A site that mixes exposed hydrocarbon, charged side chains and open stretches of backbone poses a chemical problem: a binder must cover the greasy parts while giving a partner to each polar group it takes out of water. Here that site belongs to an endoribonuclease L-PSP protein from an unclassified Rutstroemia, and the binder is a helical miniprotein of 63 residues.

Target sequence: MQPILCSKIPARKSFSVRLQSSHATKTPFAIYCSGQLPTGLDGKVVKGTMKDMTRACLSNLKDVLTAADSSLDKIVKVQIFLTRMKDFAEMNEEYVQWIKHAPARSCVAVKQLPKGVDIEIECVALP

Starting binder: GSSLEDRAEAIIRIIKRNGIELFIKNFKGLFTEEEIEAILEVAEKYRDDKESFKEELKKVLKQ

This is the structural model for those sequences.
């Protein structure tokens, strides 16, 4: 005779937490935005050039800032993570179309990024 | 700041891109628990009606 009660797992048991971040924290002084990956509306990494990926990151960052009642023109600091510094010029050609007020910026090459992407962009903005 | 319509549309795109679960976990720094719950209720009720989704979100954000 076997207990029947606990052998079945509910169909909607726990799911794993996604590691990709779109997190932002708004304080009275600043909005701290987590890095944005080059994902499209379907949540998948965009296929294309470094300019296409840069555009996707900046579009996603714009959505986060807009949701926070801010805007791209209120950015005071940008950090760009690339996997290859050879992509800098192409990234920058797209970046300057979006960010026109020349906020403080750092760009570095890192060993790898989440989801194997080649770019991630984060920022700090005024409320 | 952004207009209420722009904010509502941005929130809809974030939810579409990330899913509702990730929105809850990653946006507690932008919204109070009450705002998150209200946004979730609107999203669940109106997910297939973009215009109603947007209009009801604007009401939540106006508070």

All structures and outcomes here are model predictions, and experiments might disagree with them. Each mutant is built from the incumbent, the best design so far, and compared with it. Edits always refer to the binder.

## Mutant 1: S2K+N18L

Binder S2, in the opening loop, hydrogen-bonds to target D69 and S70, while N18 in helix 1 bonds to target S22. For predicted binding, S2K+N18L is beneficial, and this mutant becomes the incumbent.

K2 keeps the backbone bond to target D69 and lies against T66 and S71. L18 rests on target H23. Packing may repay the lost hydrogen bonds, although neither edit can be credited alone.

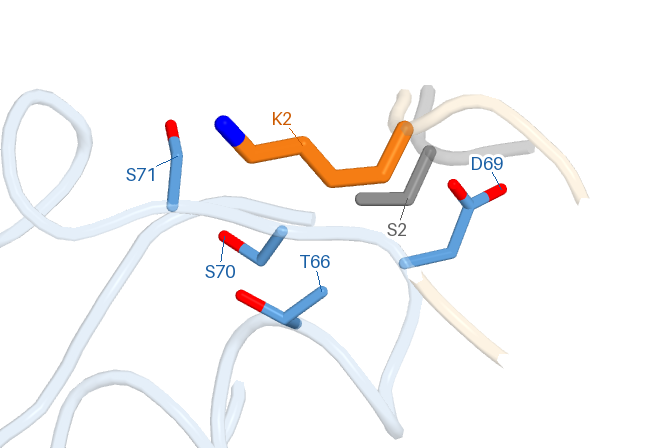
S2K, with the old side chain gray, the new one orange, and target T66, D69, S70 and S71 blue. In every panel, a dashed line is a polar contact in that particular model; the description keeps to bonds found in a majority of the models.

## Mutant 2: L22I+N26S

In binder helix 2, L22 grazes target R18, and N26 packs against target H23 while their backbones hydrogen-bond. Adding L22I+N26S is expected to tighten binding, so both edits carry forward.

The binder shifts, with I22 brushing target L19 and S26 keeping only the backbone bond. A smaller residue at 26 may let the helix settle better, but the two effects are not separated here.

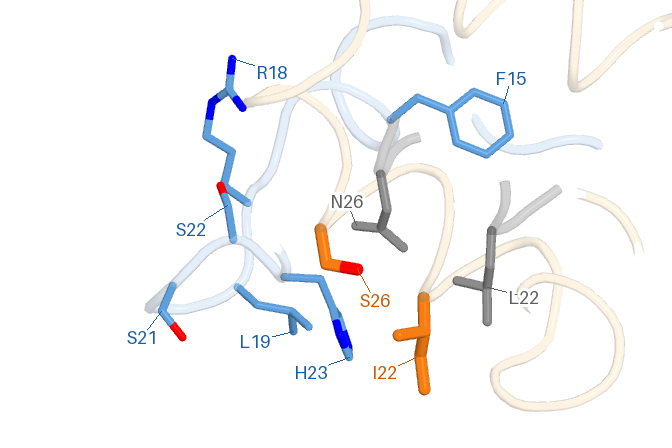
L22I+N26S beside target R18, L19, S22 and H23.

## Mutant 3: R17Y+G29D+D48V

Binder R17 in helix 1 hydrogen-bonds to target Q36 and N60. In the binder's loops, G29 bonds to the backbone of target K26, and D48 has no steady contact. With R17Y+G29D+D48V, the binder is predicted to fall far short of the incumbent.

No reliable placement emerges. Tyrosine may fail to replace arginine's hydrogen bonds, and aspartate may strain a turn suited to glycine.

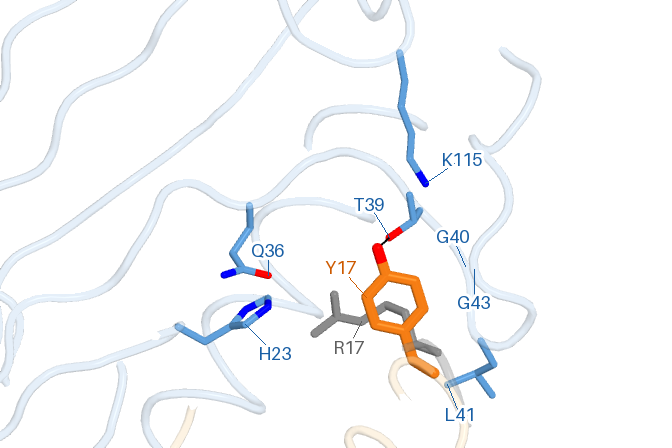
R17Y among target Q36, T39, G40 and L41.

## Mutant 4: A10E+I24V

Binder A10 in helix 1 sits against target D63 and T66, and I24 in helix 2 touches target F15. For modelled binding, A10E+I24V is very harmful.

The binder's position becomes uncertain. Glutamate plausibly crowds and repels target D63, though trimming I24 could also cost packing.

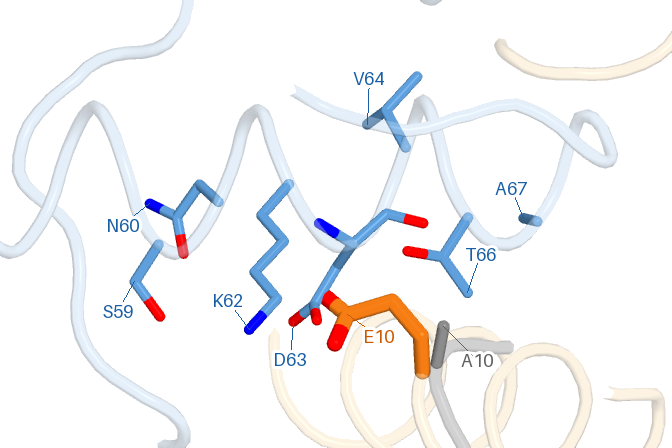
A10E, laid onto the incumbent's pose, near target D63, T66 and A67.

## Mutant 5: I22L+K28M

Binder I22 only brushes target L19, while the loop residue K28 leans on target R18. Adding I22L+K28M should weaken binding, by this prediction.

L22 makes the same faint contact, and M28 lies on target F15 instead of R18. These small changes do not clearly explain the loss.

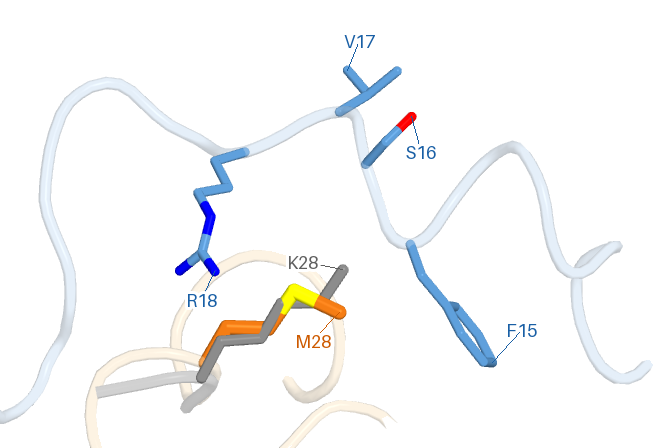
K28M near target F15, S16, V17 and R18.

## Mutant 6: R17Y+R47L

Besides its hydrogen bonds, binder R17 packs along target T39, G40 and N60. The binder's loop residue R47 has no steady partner. As long as R17Y+R47L is included, the binder is expected to trail the incumbent badly.

Again no dependable pose appears. R17Y is shared with mutant 3, making the loss of arginine's polar contacts the likeliest cause, although that edit is not tested alone.

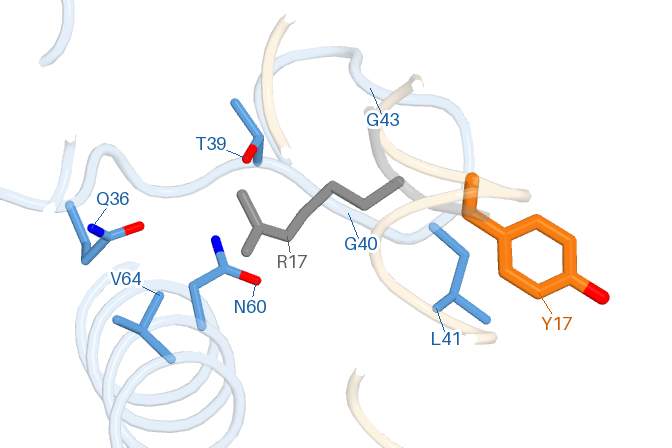
R17Y with target Q36, T39, G40 and N60.

## Mutant 7: S26V+L40R

Binder S26 bonds to the backbone of target H23, and L40 in helix 3 covers target F15. S26V+L40R is strongly detrimental to predicted binding.

V26 keeps the bond and adds packing against target S22 and H23, but R40 finds no stable contact. The binder moves, and its G29 loses the bond to target K26. Either a branched residue at 26 or a charge replacing leucine could unseat it.

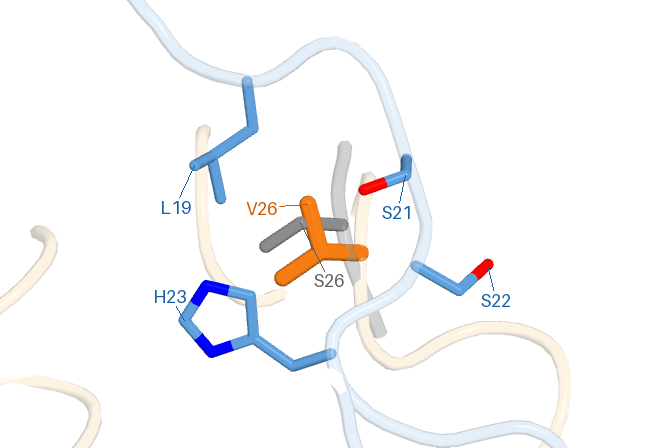
S26V beside target S21, S22 and H23.

## Mutant 8: R7Y+L40M

Binder R7 in helix 1 lies across target T66 and D69 and hydrogen-bonds to the backbone of A67. Binder L40 rests on target F15. Adding R7Y+L40M is expected to make binding much weaker.

In a shifted pose, Y7 touches target T66 and A67 without the hydrogen bond, and M40 leaves target F15. Ring packing seems a poor substitute for arginine's bond, though the methionine may share the blame.

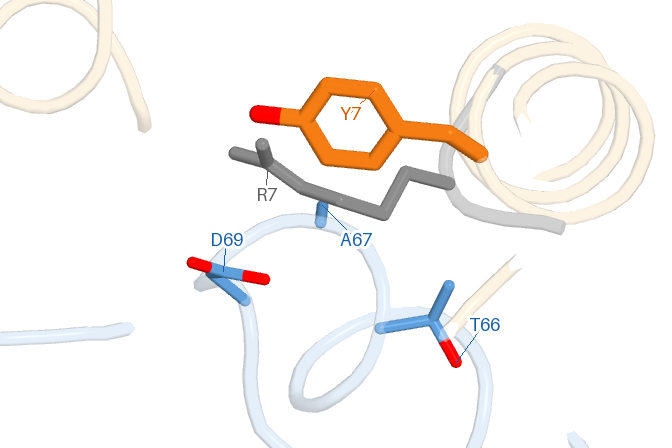
R7Y against target T66, A67 and D69.

## Mutant 9: L18S+K25R

Binder L18 meets target H23, and K25 in helix 2 lies along target L19. With L18S+K25R, the binder is predicted to underperform the incumbent.

S18 loses contact, while R25 packs against target F15 and bonds to its backbone. The bond from binder G29 to target K26 also goes. Arginine's new contacts apparently do not make up for these losses.

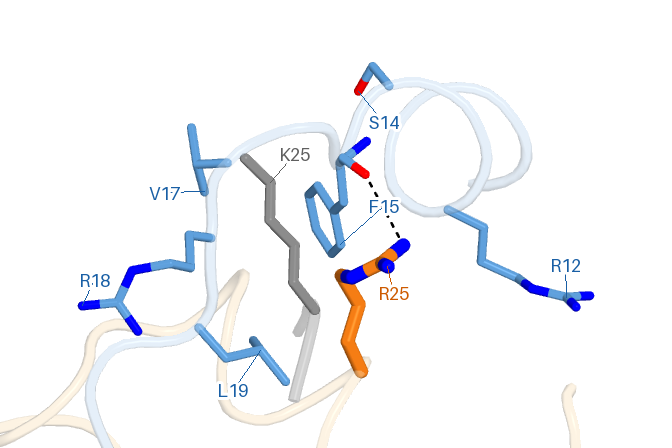
K25R near target F15, V17 and L19.

## Mutant 10: K16Q+L30A+I36L

Binder K16 in helix 1 grazes target L41. The binder's loop residue L30 packs against target A24, K26 and A68, and its I36 in helix 3 has no steady contact. For computed binding, K16Q+L30A+I36L is beneficial, giving a new incumbent.

A30 only skims its old partners and L36 stays off the interface, but Q16 now touches target L5 and bonds through its backbone to target K8. Binder I12, I15 and I20 gain contacts with target L5, I9 and K8, respectively. Engaging the target's N-terminal segment probably outweighs the lost leucine packing, though which edit brings this about is unclear.

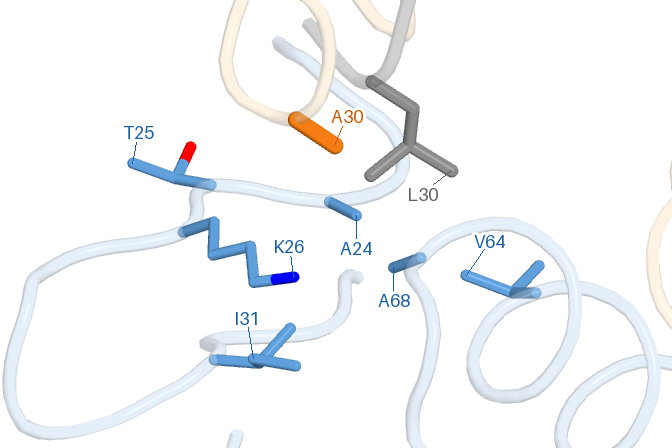
L30A facing target A24, K26 and A68.

## Mutant 11: R7K+D48E

Binder R7 now forms a salt bridge with target D69 as well as its bond to A67, and binder D48 brushes target C6. Adding R7K+D48E is predicted to loosen binding.

K7 preserves the salt bridge but loses the hydrogen bond, and E48 scarcely reaches target P3. Contacts with target L5, K8 and I9 also thin out. Charge alone seems insufficient at position 7, where arginine's branched head can serve an acid and a carbonyl together.

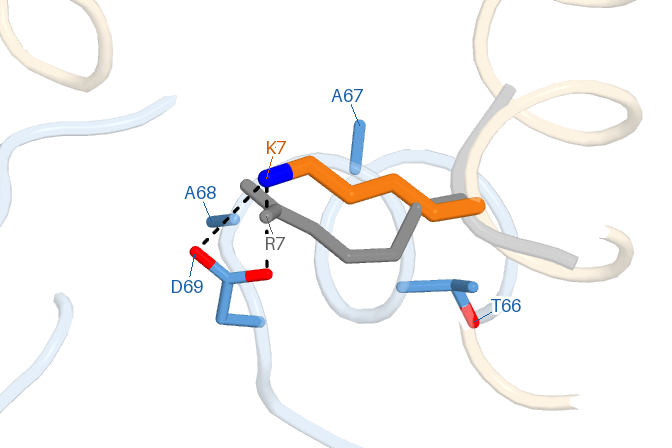
R7K beside target T66, A67 and D69.

## Mutant 12: K2E+R7F

Binder K2 lightly touches target D69, the acid that pairs with binder R7. Carrying K2E+R7F, the binder is expected to bind far less well than the incumbent.

The complex has no trustworthy pose. Phenylalanine cannot supply arginine's polar bonds, and glutamate puts negative charge near target D69, so both edits may contribute.

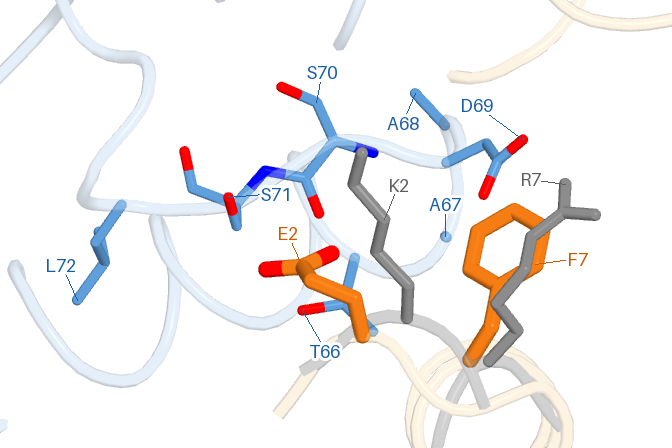
K2E+R7F, laid onto the incumbent's pose, near target T66, A67, D69 and S70.

## Mutant 13: R13Y+L18S+I20W

In binder helix 1, R13 forms a salt bridge with target D63 and touches target L41, while L18 covers target H23. Binder I20 in helix 2 packs against target I9 and F15 and bonds to the backbone of K8. R13Y+L18S+I20W does great harm to modelled binding.

Y13 retains only glancing contacts, S18 has no steady one, and W20 lies on target I9 and P10 without the backbone bond. Lost charge pairing, lost packing and excess bulk are all plausible causes.

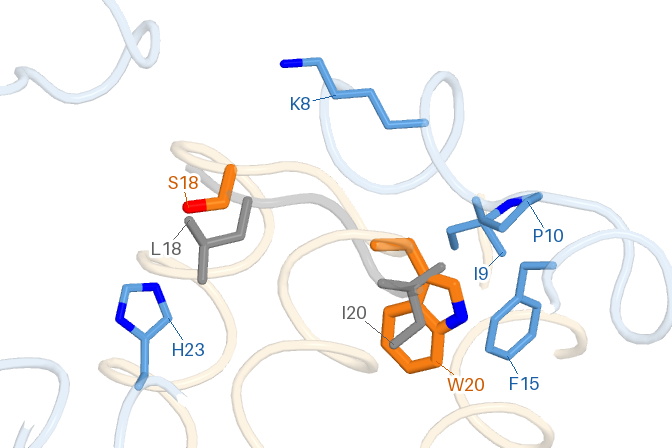
L18S+I20W with target K8, I9, P10, F15 and H23.

## Mutant 14: E21L+S26L+E41P

Binder E21 in helix 2 hydrogen-bonds to the backbone of target S16 and V17. Binder S26 fits against target S22 and H23, and E41 in helix 3 grazes target R12. Adding E21L+S26L+E41P should make predicted binding far weaker.

The pose changes, L21 and P41 have no lasting contacts, and L26 loses the backbone bond to target H23. Leucine cannot accept glutamate's hydrogen bonds and may be too large at 26, while proline may distort helix 3.

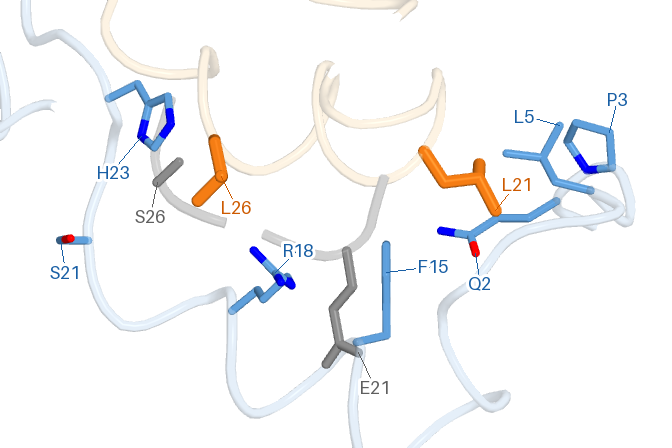
E21L+S26L with target F15, R18, S21 and H23.

## Mutant 15: I20V+E21D

Binder I20 and E21 both touch target F15 and bond to nearby target backbone. With I20V+E21D, the binder is predicted to fall behind the incumbent.

V20 keeps only target I9, and D21 has no steady partner. Aspartate has glutamate's charge but probably lacks its reach, although the smaller valine may also matter.

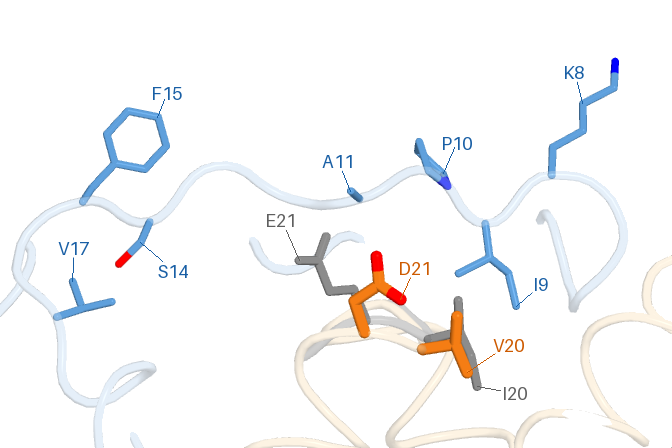
I20V+E21D near target K8, I9, F15 and V17.

## Mutant 16: L18K+E37W

Binder L18 lies on target H23, and E37 in helix 3 forms a salt bridge with target R12. For predicted binding, L18K+E37W is severely harmful.

K18 still touches target H23, and W37 packs against target R12 and F15, but contacts with target L5, K8 and I9 fall away. The added ring apparently cannot repay a broken ion pair, a new charge at 18, or both.

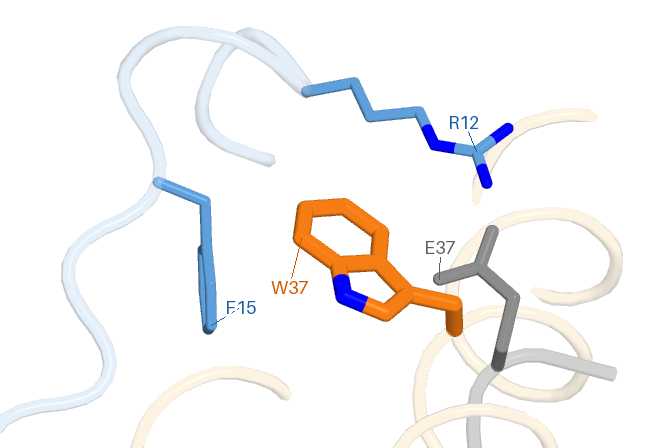
E37W beside target R12 and F15.

## Mutant 17: G1L+I20L+E21D

The binder's terminal G1 has no steady contact. Its I20 spans target I9 and F15, and its E21 holds the backbone of target S16 and V17. Adding G1L+I20L+E21D is expected to weaken binding.

L1 stays free, and L20 keeps target K8 and I9 but loses F15. D21 skims the loop without hydrogen bonds, and the salt bridges to target R12 disappear. As in mutant 15, aspartate looks too short, though position 20 changes in both.

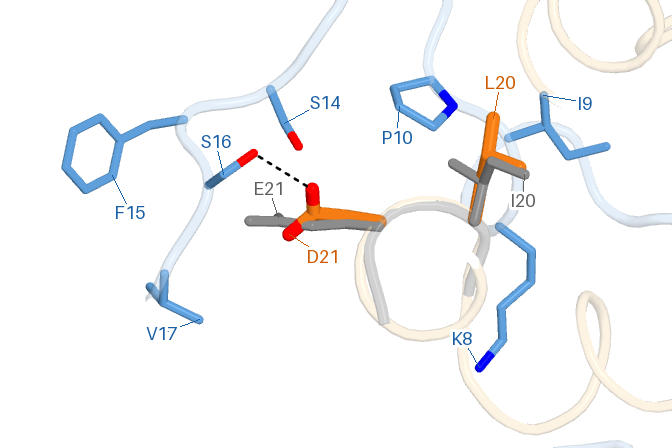
I20L+E21D with target K8, I9, F15, S16 and V17.

## The resulting design

The best design overall is mutant 10, which carries S2K+K16Q+N18L+L22I+N26S+L30A+I36L. It is predicted to bind far better than the starting binder, with a confidently modelled interface.

Final sequence: GKSLEDRAEAIIRIIQRLGIEIFIKSFKGAFTEEELEAILEVAEKYRDDKESFKEELKKVLKQ

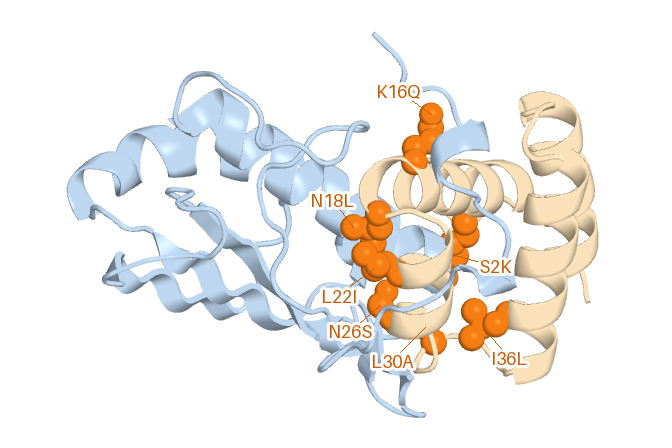
The whole final complex, with the target pale blue, the binder pale orange, and side chains that differ from the start as orange spheres.

## What this target wants

Along binder helix 1, the predictions favor arginines that combine packing with polar bonds: R7 for target A67 and D69, R13 for target D63, and R17 for target Q36 and N60. They also favor a small A10 beside target D63 and a nonpolar L18 over target H23. Binder I12, I15, Q16 and I20 hold the target's N-terminal segment.

In helix 2, the preferred residues are a full-length glutamate at 21, to reach the backbone of target S16 and V17, and a small serine at 26. In helix 3, E37 and E44 pair with target R12, while L40 covers target F15.

Because the edits come in groups, advice on any single position is an inference. On that footing, the predictions argue against aromatic replacements for the arginines of helix 1 or for E37, an acid at 10, added bulk at 20 or 26, a shorter or nonpolar residue at 21, and giving up leucine at 18 or 40.